# Editing a minibinder against ribosomal protein uS9

The target was small ribosomal subunit protein uS9: MTDVTETEVVTESAEPREPVIIDRPIQTVGRRKEAVVRVRLVPGTGQFNLDGRTLENYFPNKVHQQLIKAPLVTVDRVDQFDIYAHLDGGGPSGQAGALRLAIARALILVQPEDRPALKKAGFLTRDPRAIERKKYGLKKARKAPQYSKR

The starting binder was: PDYEEFFERFLYFLRIVFGIDEDDPDEDELYDYFAAFAGYDDDDPDNDFTKEEIDELFEEFLEYRKSQ

Predicted complex (target, then binder):
Amino acid sequence: MTDVTETEVVTESAEPREPVIIDRPIQTVGRRKEAVVRVRLVPGTGQFNLDGRTLENYFPNKVHQQLIKAPLVTVDRVDQFDIYAHLDGGGPSGQAGALRLAIARALILVQPEDRPALKKAGFLTRDPRAIERKKYGLKKARKAPQYSKR
Amino acid sequence: PDYEEFFERFLYFLRIVFGIDEDDPDEDELYDYFAAFAGYDDDDPDNDFTKEEIDELFEEFLEYRKSQ
């Protein structure tokens, strides 16, 4: 039990985090919408293998790439592990969210003390479902559609 | 309200992506990050939000951000 709510993320220090040595791959699953992603996290240099493809090849949208890396950035371990994933179902947005969740869960298994930061960032839940999406704010608006991207 | 917690999580995510000394993204880029963070994608057949709903939520986020 290690719930410290004090500012343990205070160290944005210049020192790199020491690698955590794992003696066997960490395997987790993430789900988002219809997507299911299985992750195997191993010691490495920060490479992604997504069904045999690189991160940039599988997810050309840079926003998705950054969503997927965000848990690793949050705990400052971007270059400590290689991530192998099998991705099934859903579309690109769901798969990116599922992959992010699976990575966040794997990082907790590597170092449980990282859980508060990952939880605060919302990487352990992806929930539009905590939002009352079908009722809030949209009551038969009669405003004209916007054609520009806005 | 539930949306405020969501907006705070999105703001924290932006700090992770852009860092503290960032140039703020313009509103179009910010929208792209916001929509992706909420799980919306134009070509996703199982979005939880319609386009109109995500656009209105984004406007509420802009008002929330301005009020901080």
């Amino acid at each position: 039990m290690t719930d410290v709510t004090e500012t343990e993320v205070v160290t944005e220090s210049a020192e790199p985090r020491e690698p955590v040595i794992i003696d066997r791959p960490i395997q987790t699953v993430g789900r988002r919408k219809e997507a299911v992603v299985r992750v195997r996290l191993v010691p490495g240099t920060g490479q992604f293998n997504l069904d045999g493809r690189t991160l940039e090849n599988y997810f050309p949208n840079k926003v998705h790439q950054q969503l997927i890396k965000a848990p690793l950035v949050t705990v400052d371990r971007v270059d400590q592990f290689d991530i192998y994933a099998h991705l099934d179902g859903g579309g690109p947005s769901g798969q990116a969210g599922a992959l992010r969740l699976a990575i966040a869960r794997a990082l907790i298994l590597v170092q449980p003390e990282d859980r508060p930061a990952l939880k605060k960032a919302g990487f352990l839940t992806r929930d539009p479902r905590a939002i009352e999406r079908k009722k809030y704010g949209l009551k038969k608006a009669r405003k004209a559609p916007q054609y520009s991207k806005r | 309200p539930d949306y405020e917690e969501f907006f705070e999580r999105f703001l924290y995510f932006l700090r992770i992506v852009f860092g503290i000394d960032e140039d703020d993204p313009d509103e179009d880029e910010l929208y792209d990050y916001f929509a992706a963070f909420a799980g919306y994608d134009d070509d996703d057949p199982d979005n939880d939000f319609t386009k109109e709903e995500i656009d209105e939520l984004f406007e509420e986020f802009l008002e929330y951000r301005k009020s901080q």

All structures, and every verdict on whether an edit strengthened, weakened or preserved binding, were computed rather than measured.

## The binder's long loop and the end of helix 2

In trial 1, the affinity of the Asp44→Leu + Phe49→Leu variant was estimated to be lower than that of the starting binder, which remained the working design. In the binder's long loop, Asp44 had formed a salt bridge with target Lys33, while Phe49 had grazed target Pro128. The variant could not be placed reliably on the target. Leucine cannot pair with a lysine's charge, a plausible cost, although either edit could have been responsible.

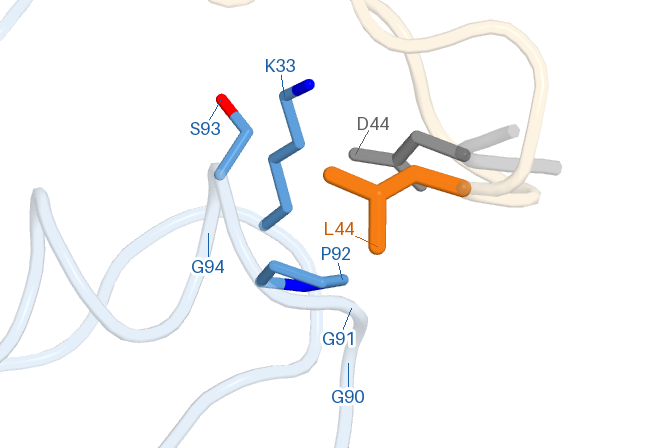
Asp44→Leu overlaid on the earlier pose near target Lys33 and Ser93, with the old side chain gray, the new one orange and target residues blue. Dashes in these pictures mark polar contacts in a single prediction; the text follows the consensus of the predictions, so the two can differ.

Trial 2 introduced Pro1→Glu + Phe37→Tyr, and computationally this binder compared favorably with the working design. Position 1 made no lasting contact in either form. Phe37, in helix 2, had rested against target Leu67, whereas Tyr37 hydrogen-bonded to the backbone of target Ala121. Tyrosine keeps the ring and adds a hydroxyl, which may have anchored the helix. Binder Phe13 also gained contact with target Phe123. Both edits were carried forward.

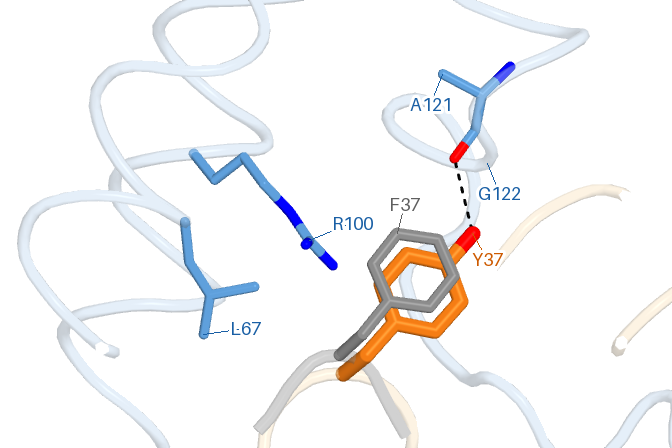
Phe37→Tyr beside target Leu67, Arg100 and Ala121.

## The amino terminus, helix 2 and nearby loops

In trial 3, the Tyr3→Arg + Glu27→Leu variant was predicted to engage the target far less strongly than the working design did. Tyr3 of helix 1 had lain against target Ile131 and Lys135, and Glu27 of helix 2 had hydrogen-bonded to target Tyr147. No dependable pose emerged, and the pair was dropped. Arginine may have been repelled by this basic stretch of the target, and leucine could not supply the hydrogen bond.

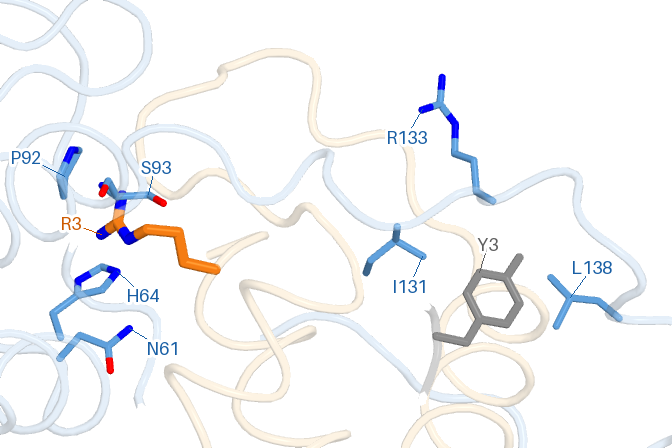
Tyr3→Arg overlaid on the earlier pose, with target Ile131, Arg133 and Leu138.

Trial 4, Glu27→Asp + Asp42→Pro + Asp43→Asn, amounted to a neutral change for predicted binding. The shorter Asp27 no longer reached target Tyr147, loop residue 42 lost its contact with target Lys149, and residue 43 stayed unengaged. The binder shifted, and its Phe58 and Glu59 also left target Tyr147, suggesting that contacts with the target's tail contributed little. The working design was unchanged.

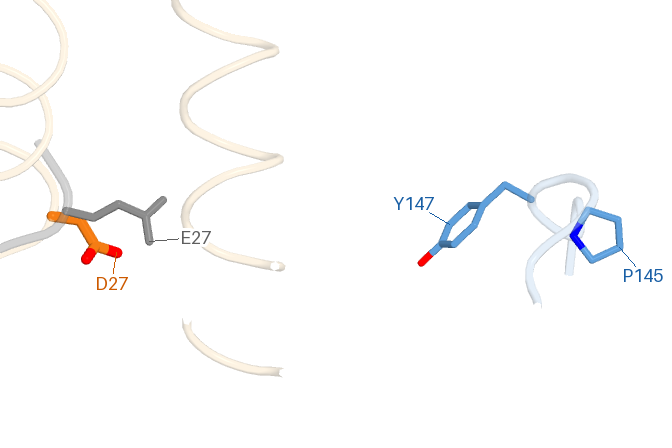
Glu27→Asp near target Pro145 and Tyr147.

Given Asp32→Trp + Phe49→Tyr in trial 5, the variant was expected to fall short of the working design in binding. Asp32 of helix 2 had only brushed target Val63 and Arg150, as Phe49 had target Ile131. Such light contacts did not explain the loss, and the variant's placement was uncertain. Tryptophan may have been too bulky, but its effect was not isolated. Neither edit was kept.

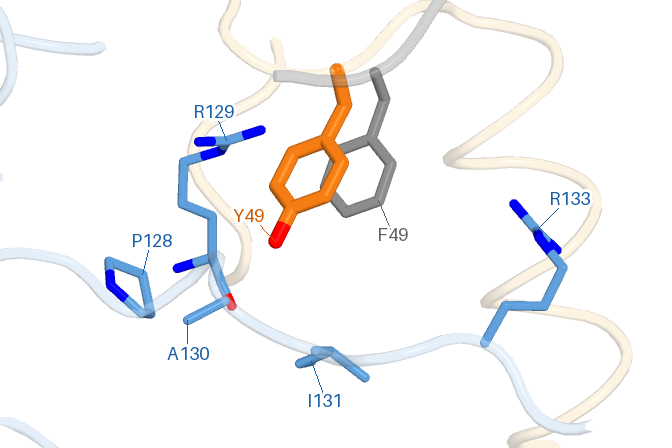
Phe49→Tyr near target Pro128, Arg129 and Ile131.

Trial 6, Asp2→Thr + Tyr3→Glu + Asp48→Glu, read as a gain for modelled binding. Residue 2 exchanged contact with target Ala130 for a light touch on target Glu132. Glu3 replaced the tyrosine's packing with a salt bridge to target Arg133 and hydrogen bonds to the backbone of target Glu132 and Lys134. In the long loop, Asp48 had leaned on target Arg129; the longer Glu48 formed salt bridges with target Arg32 and Arg129, though it remained near the like charge of target Asp127. Well-placed acids appeared to suit this arginine-rich surface, and all three edits were adopted.

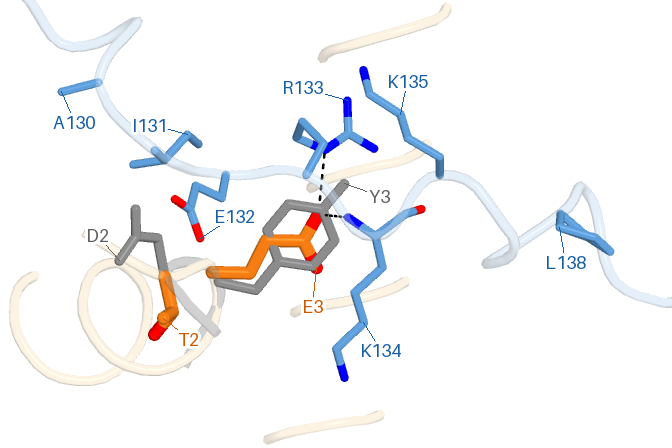
Tyr3→Glu and Asp2→Thr beside target Glu132, Arg133 and Lys134.

## The rim of the interface and the long loop

For Arg9→Lys + Asp28→Glu + Asp42→Pro + Thr50→Ser, in trial 7, affinity was estimated to be higher than that of the working design. Arg9 of helix 1 had sat against target Gly122, whereas Lys9 skimmed target residues 119–122 and Thr125. Residues 28 and 42 gave up faint contacts with the target's tail, and residue 50 had none to lose. Binder Glu48 gained contact with target Lys33 but lost its bridge to target Arg129. The contacts offered no clear explanation, though proline may have stiffened the loop. All four edits were retained.

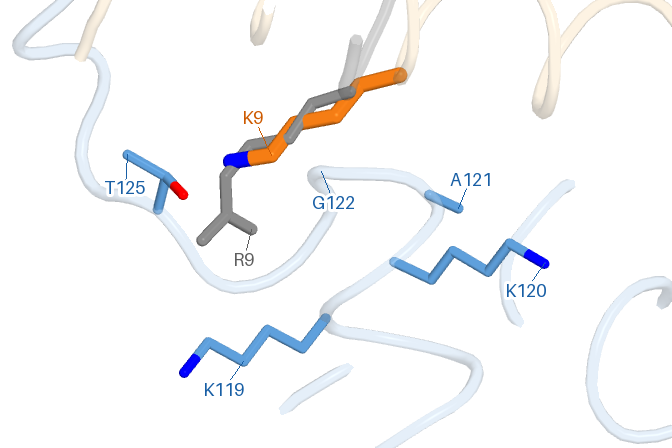
Arg9→Lys near target Lys120, Ala121 and Gly122.

Computationally, the binder carrying Asp43→Asn + Asn47→Ser in trial 8 bound far more favorably than the working design. Residue 43 still had no steady partner. Asn47 had scarcely met target Lys33, but Ser47 hydrogen-bonded to it through its backbone, as did binder Asp46, while binder Gly39 let go. Asp41 also settled against target His64, and the backbone of Tyr37 bonded to target Arg100. The pair probably acted through the loop's shape, since neither new side chain made these contacts. Both joined the working design.

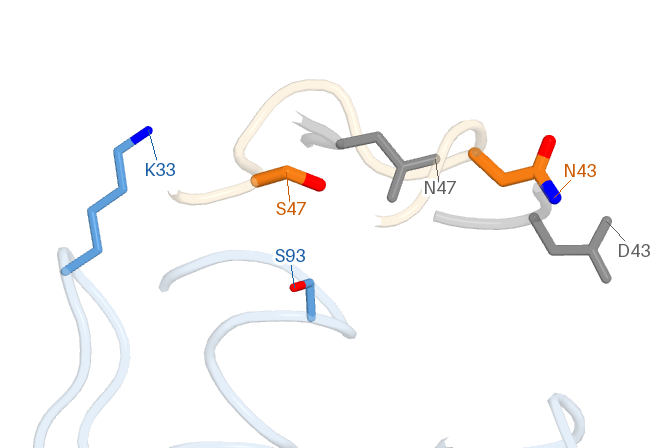
Asn47→Ser and Asp43→Asn with target Lys33 and Ser93.

In trial 9, the Asp26→Ser + Ser67→Gln variant was modelled as engaging the target much less strongly than the working design, and was discarded. Neither position, one in the loop before helix 2 and the other in helix 3, had steady target contact before or after. The cause was unclear and presumably indirect: Lys9 parted from target Gly122, Asp41 left target His64, and Tyr37 lost its bond to target Arg100.

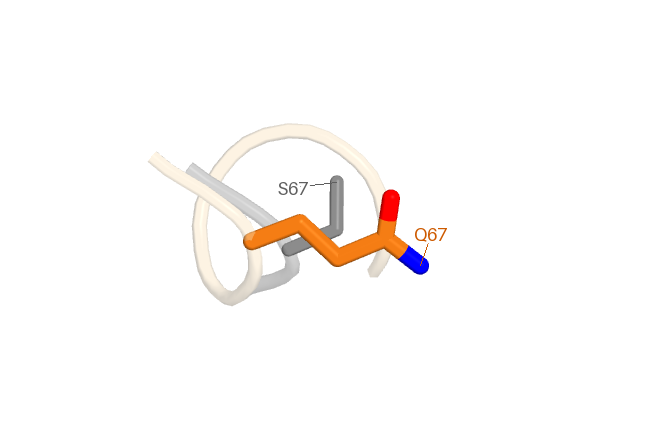
Ser67→Gln, with no target residue near enough to be drawn.

## Helix 1 and the target's helical face

Trial 10, Lys9→Met + Ile16→Phe + Asp41→Lys + Glu56→Asp, was a large downgrade to predicted binding. Lys9 had contacted target Gly122, and Ile16 had fitted against target Val73 and Thr74. Asp41 had met target His64, and Glu56 of helix 3 had reached target Lys139. The variant found no trustworthy pose and was set aside. Crowding at position 16 or charge reversal against a basic target could have mattered, but the four effects were inseparable.

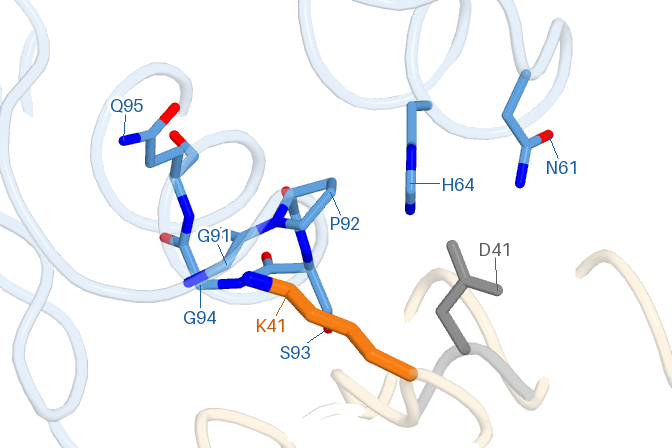
Asp41→Lys overlaid on the earlier pose near target His64, Pro92 and Ser93.

With Phe13→Leu + Pro25→Ala, the trial 11 variant was expected to surpass the working design in binding. Phe13 had spanned target Leu67, Ala70 and Phe123, while Leu13 kept only the last of these. Loop residue 25 remained free of the target. Along helix 1, Ile16 released target Val73 and Thr74, Val17 gained target Ala70 and Val73, and Phe18 gained target Gln66. The smaller leucine may have let the helix reseat, although the alanine could also have contributed. Both edits were carried forward.

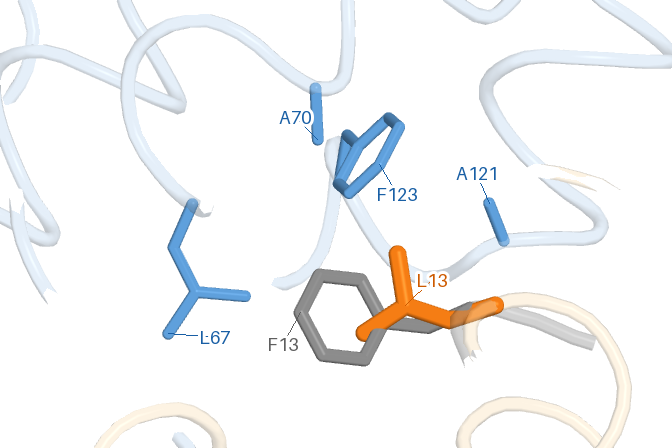
Phe13→Leu among target Leu67, Ala70 and Phe123.

Trial 12, Tyr12→Asp + Asp32→Phe, registered as a heavy loss for computed binding. Tyr12 had covered target Lys120 and Ala121, while Asp32 had only grazed target Val63. The variant lacked a reliable pose and was not kept. Aspartate probably could not replace the ring's broad packing surface, even beside a lysine. As in trial 5, an aromatic residue at position 32 accompanied a loss without being tested alone.

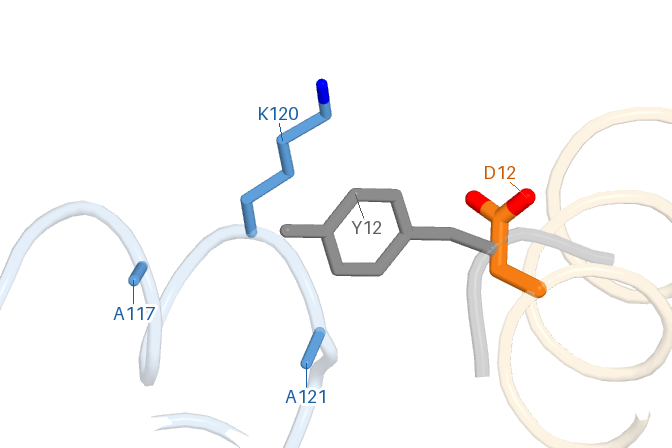
Tyr12→Asp beside target Ala117, Lys120 and Ala121.

## The long loop and helix 3

In trial 13, the affinity of the Glu48→Asp + Asp55→Pro variant was estimated to be far below that of the working design. Asp48 kept the salt bridge to target Arg32 and added one to target Arg129, but lost contact with target Lys33 and lay near target Asp127. Binder Asp46 also approached a like charge, target Glu34, and Tyr37 lost its bond to target Arg100. Residue 55 made no steady contact, yet a proline within helix 3 could have distorted the fold. Both edits were rejected.

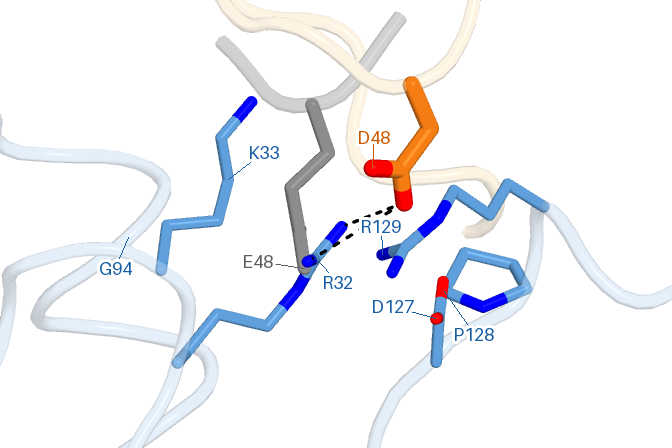
Glu48→Asp among target Arg32, Asp127 and Arg129.

Computationally, the binder carrying Phe6→Leu + Glu59→Leu in trial 14 bound comparably to the working design, which stayed as it was. Leu6 rested on target Ile131 just as Phe6 had, suggesting that this site needed a hydrophobic group more than a ring. Glu59 had been unengaged, whereas Leu59 reached target Ala144 and Pro145. These added tail contacts brought no net benefit, and Glu48 lost its backbone bond to target Arg129.

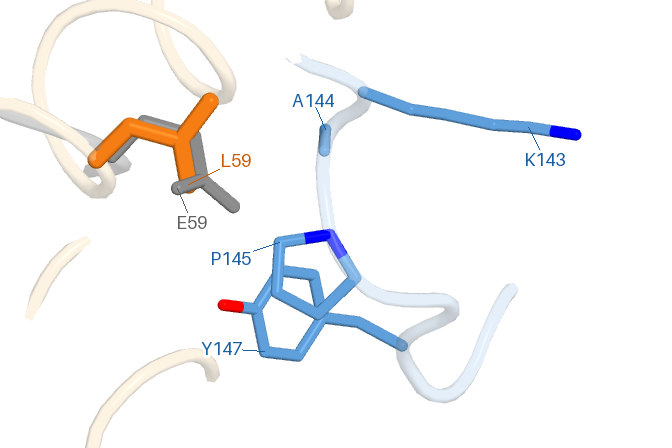
Glu59→Leu near target Ala144, Pro145 and Tyr147.

Trial 15 combined Phe18→Leu + Ala36→Leu + Glu48→Asp + Glu59→Ala, and the variant was predicted to engage the target far more weakly than the working design. Phe18 had stretched across target Gln66, Leu67 and Ala70, but Leu18 only brushed the first. Leu36 added target His64 to the alanine's contact with target Val63, perhaps displacing binder Asp41, which left that histidine. Asp48 kept most of the glutamate's interactions, although Asp46 again neared target Glu34. Residue 59 stayed unengaged. No single cause could be identified, and the set was dropped.

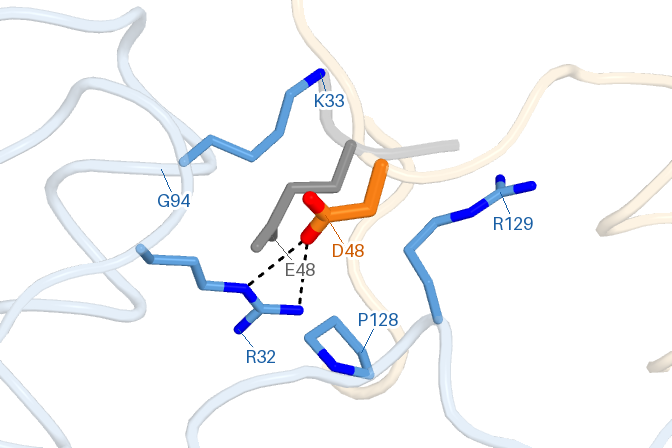
Glu48→Asp with target Arg32, Lys33, Pro128 and Arg129.

## Helices 1 and 2 with the long loop

Trial 16, Glu28→Gly + Ser47→Ala, was a steep downgrade to modelled binding and was not adopted. Glu28 had lacked a steady partner, whereas Gly28 made a backbone-to-backbone hydrogen bond with target Tyr147. Ala47 lost the serine's backbone bond to target Lys33. Asp41 left target His64, Tyr37 lost its bond to target Arg100, and Asp46 approached target Glu34. The serine hydroxyl may have helped shape the loop, and glycine may have loosened helix 2.

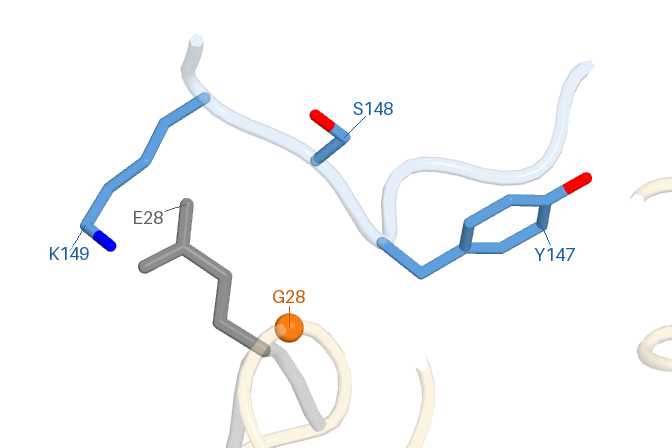
Glu28→Gly beside target Tyr147, Ser148 and Lys149.

Given Val17→Tyr + Asp41→Tyr in trial 17, the variant was expected to fall far short of the working design in binding. Val17 had nestled against target Ala70 and Val73, and Asp41 against target His64. The variant could not be positioned with confidence, and neither edit was kept. Both sites had held compact side chains, so a tyrosine may have overfilled either one.

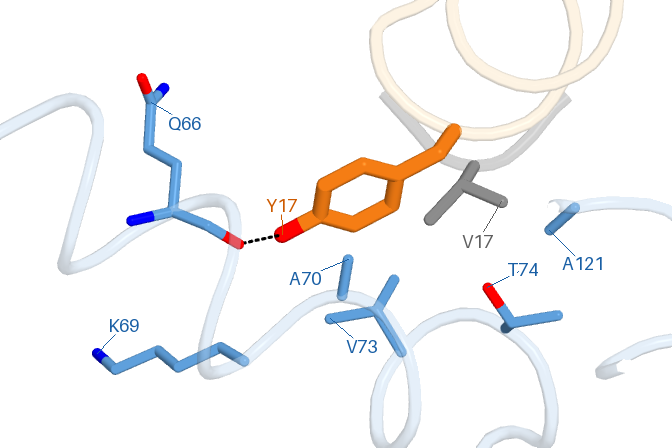
Val17→Tyr near target Lys69, Ala70 and Val73.

## The whole interface

The best design came from trial 11 and was predicted to bind far better than the starting binder, with a confidently modelled interface.

Its sequence was: ETEEEFFEKFLYLLRIVFGIDEDDADEEELYDYFAAYAGYDPNDPDSEFSKEEIDELFEEFLEYRKSQ

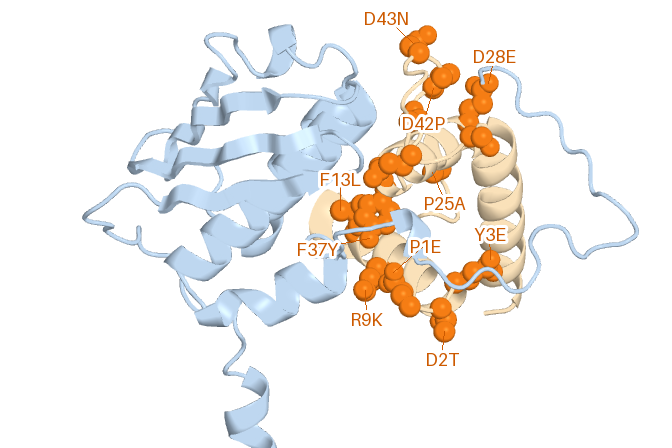
The final complex, with the target pale blue, the binder pale orange and side chains that differ from the start as orange spheres.

On the target's helical face, the predictions favored hydrophobic side chains of well-matched size. Binder Tyr12 lay over target Lys120 and Ala121, Leu13 met target Phe123, compact Val17 fitted target Ala70 and Val73, and Phe18 covered target Gln66 and Leu67. From helix 2, Tyr33 and the small Ala36 met target Val63, while Tyr37 offered a ring to target Leu67 and a hydroxyl to the backbone of target Ala121.

Around the target's basic segments, the predictions favored acids: Glu3 and Glu60 for target Arg133, Glu48 for target Arg32, and Glu53 for target Arg129. Nearby, phenylalanine or leucine at position 6 served for target Ile131. The preferred long loop presented the backbones of Asp46 and Ser47 to target Lys33, with Asp41 at target His64 and Asp44 at target Ser93.

Because edits came in groups, the cautions remained inferences. The predictions disfavored variants with positive charge at binder positions 3 or 41, added bulk at 16, 17, 32, 36 or 41, a lost ring at 12 or 18, aspartate at 48, or proline or glycine introduced into a helix. Extra contacts with the target's tail brought no evident reward, and even edits away from the interface could carry a large predicted cost.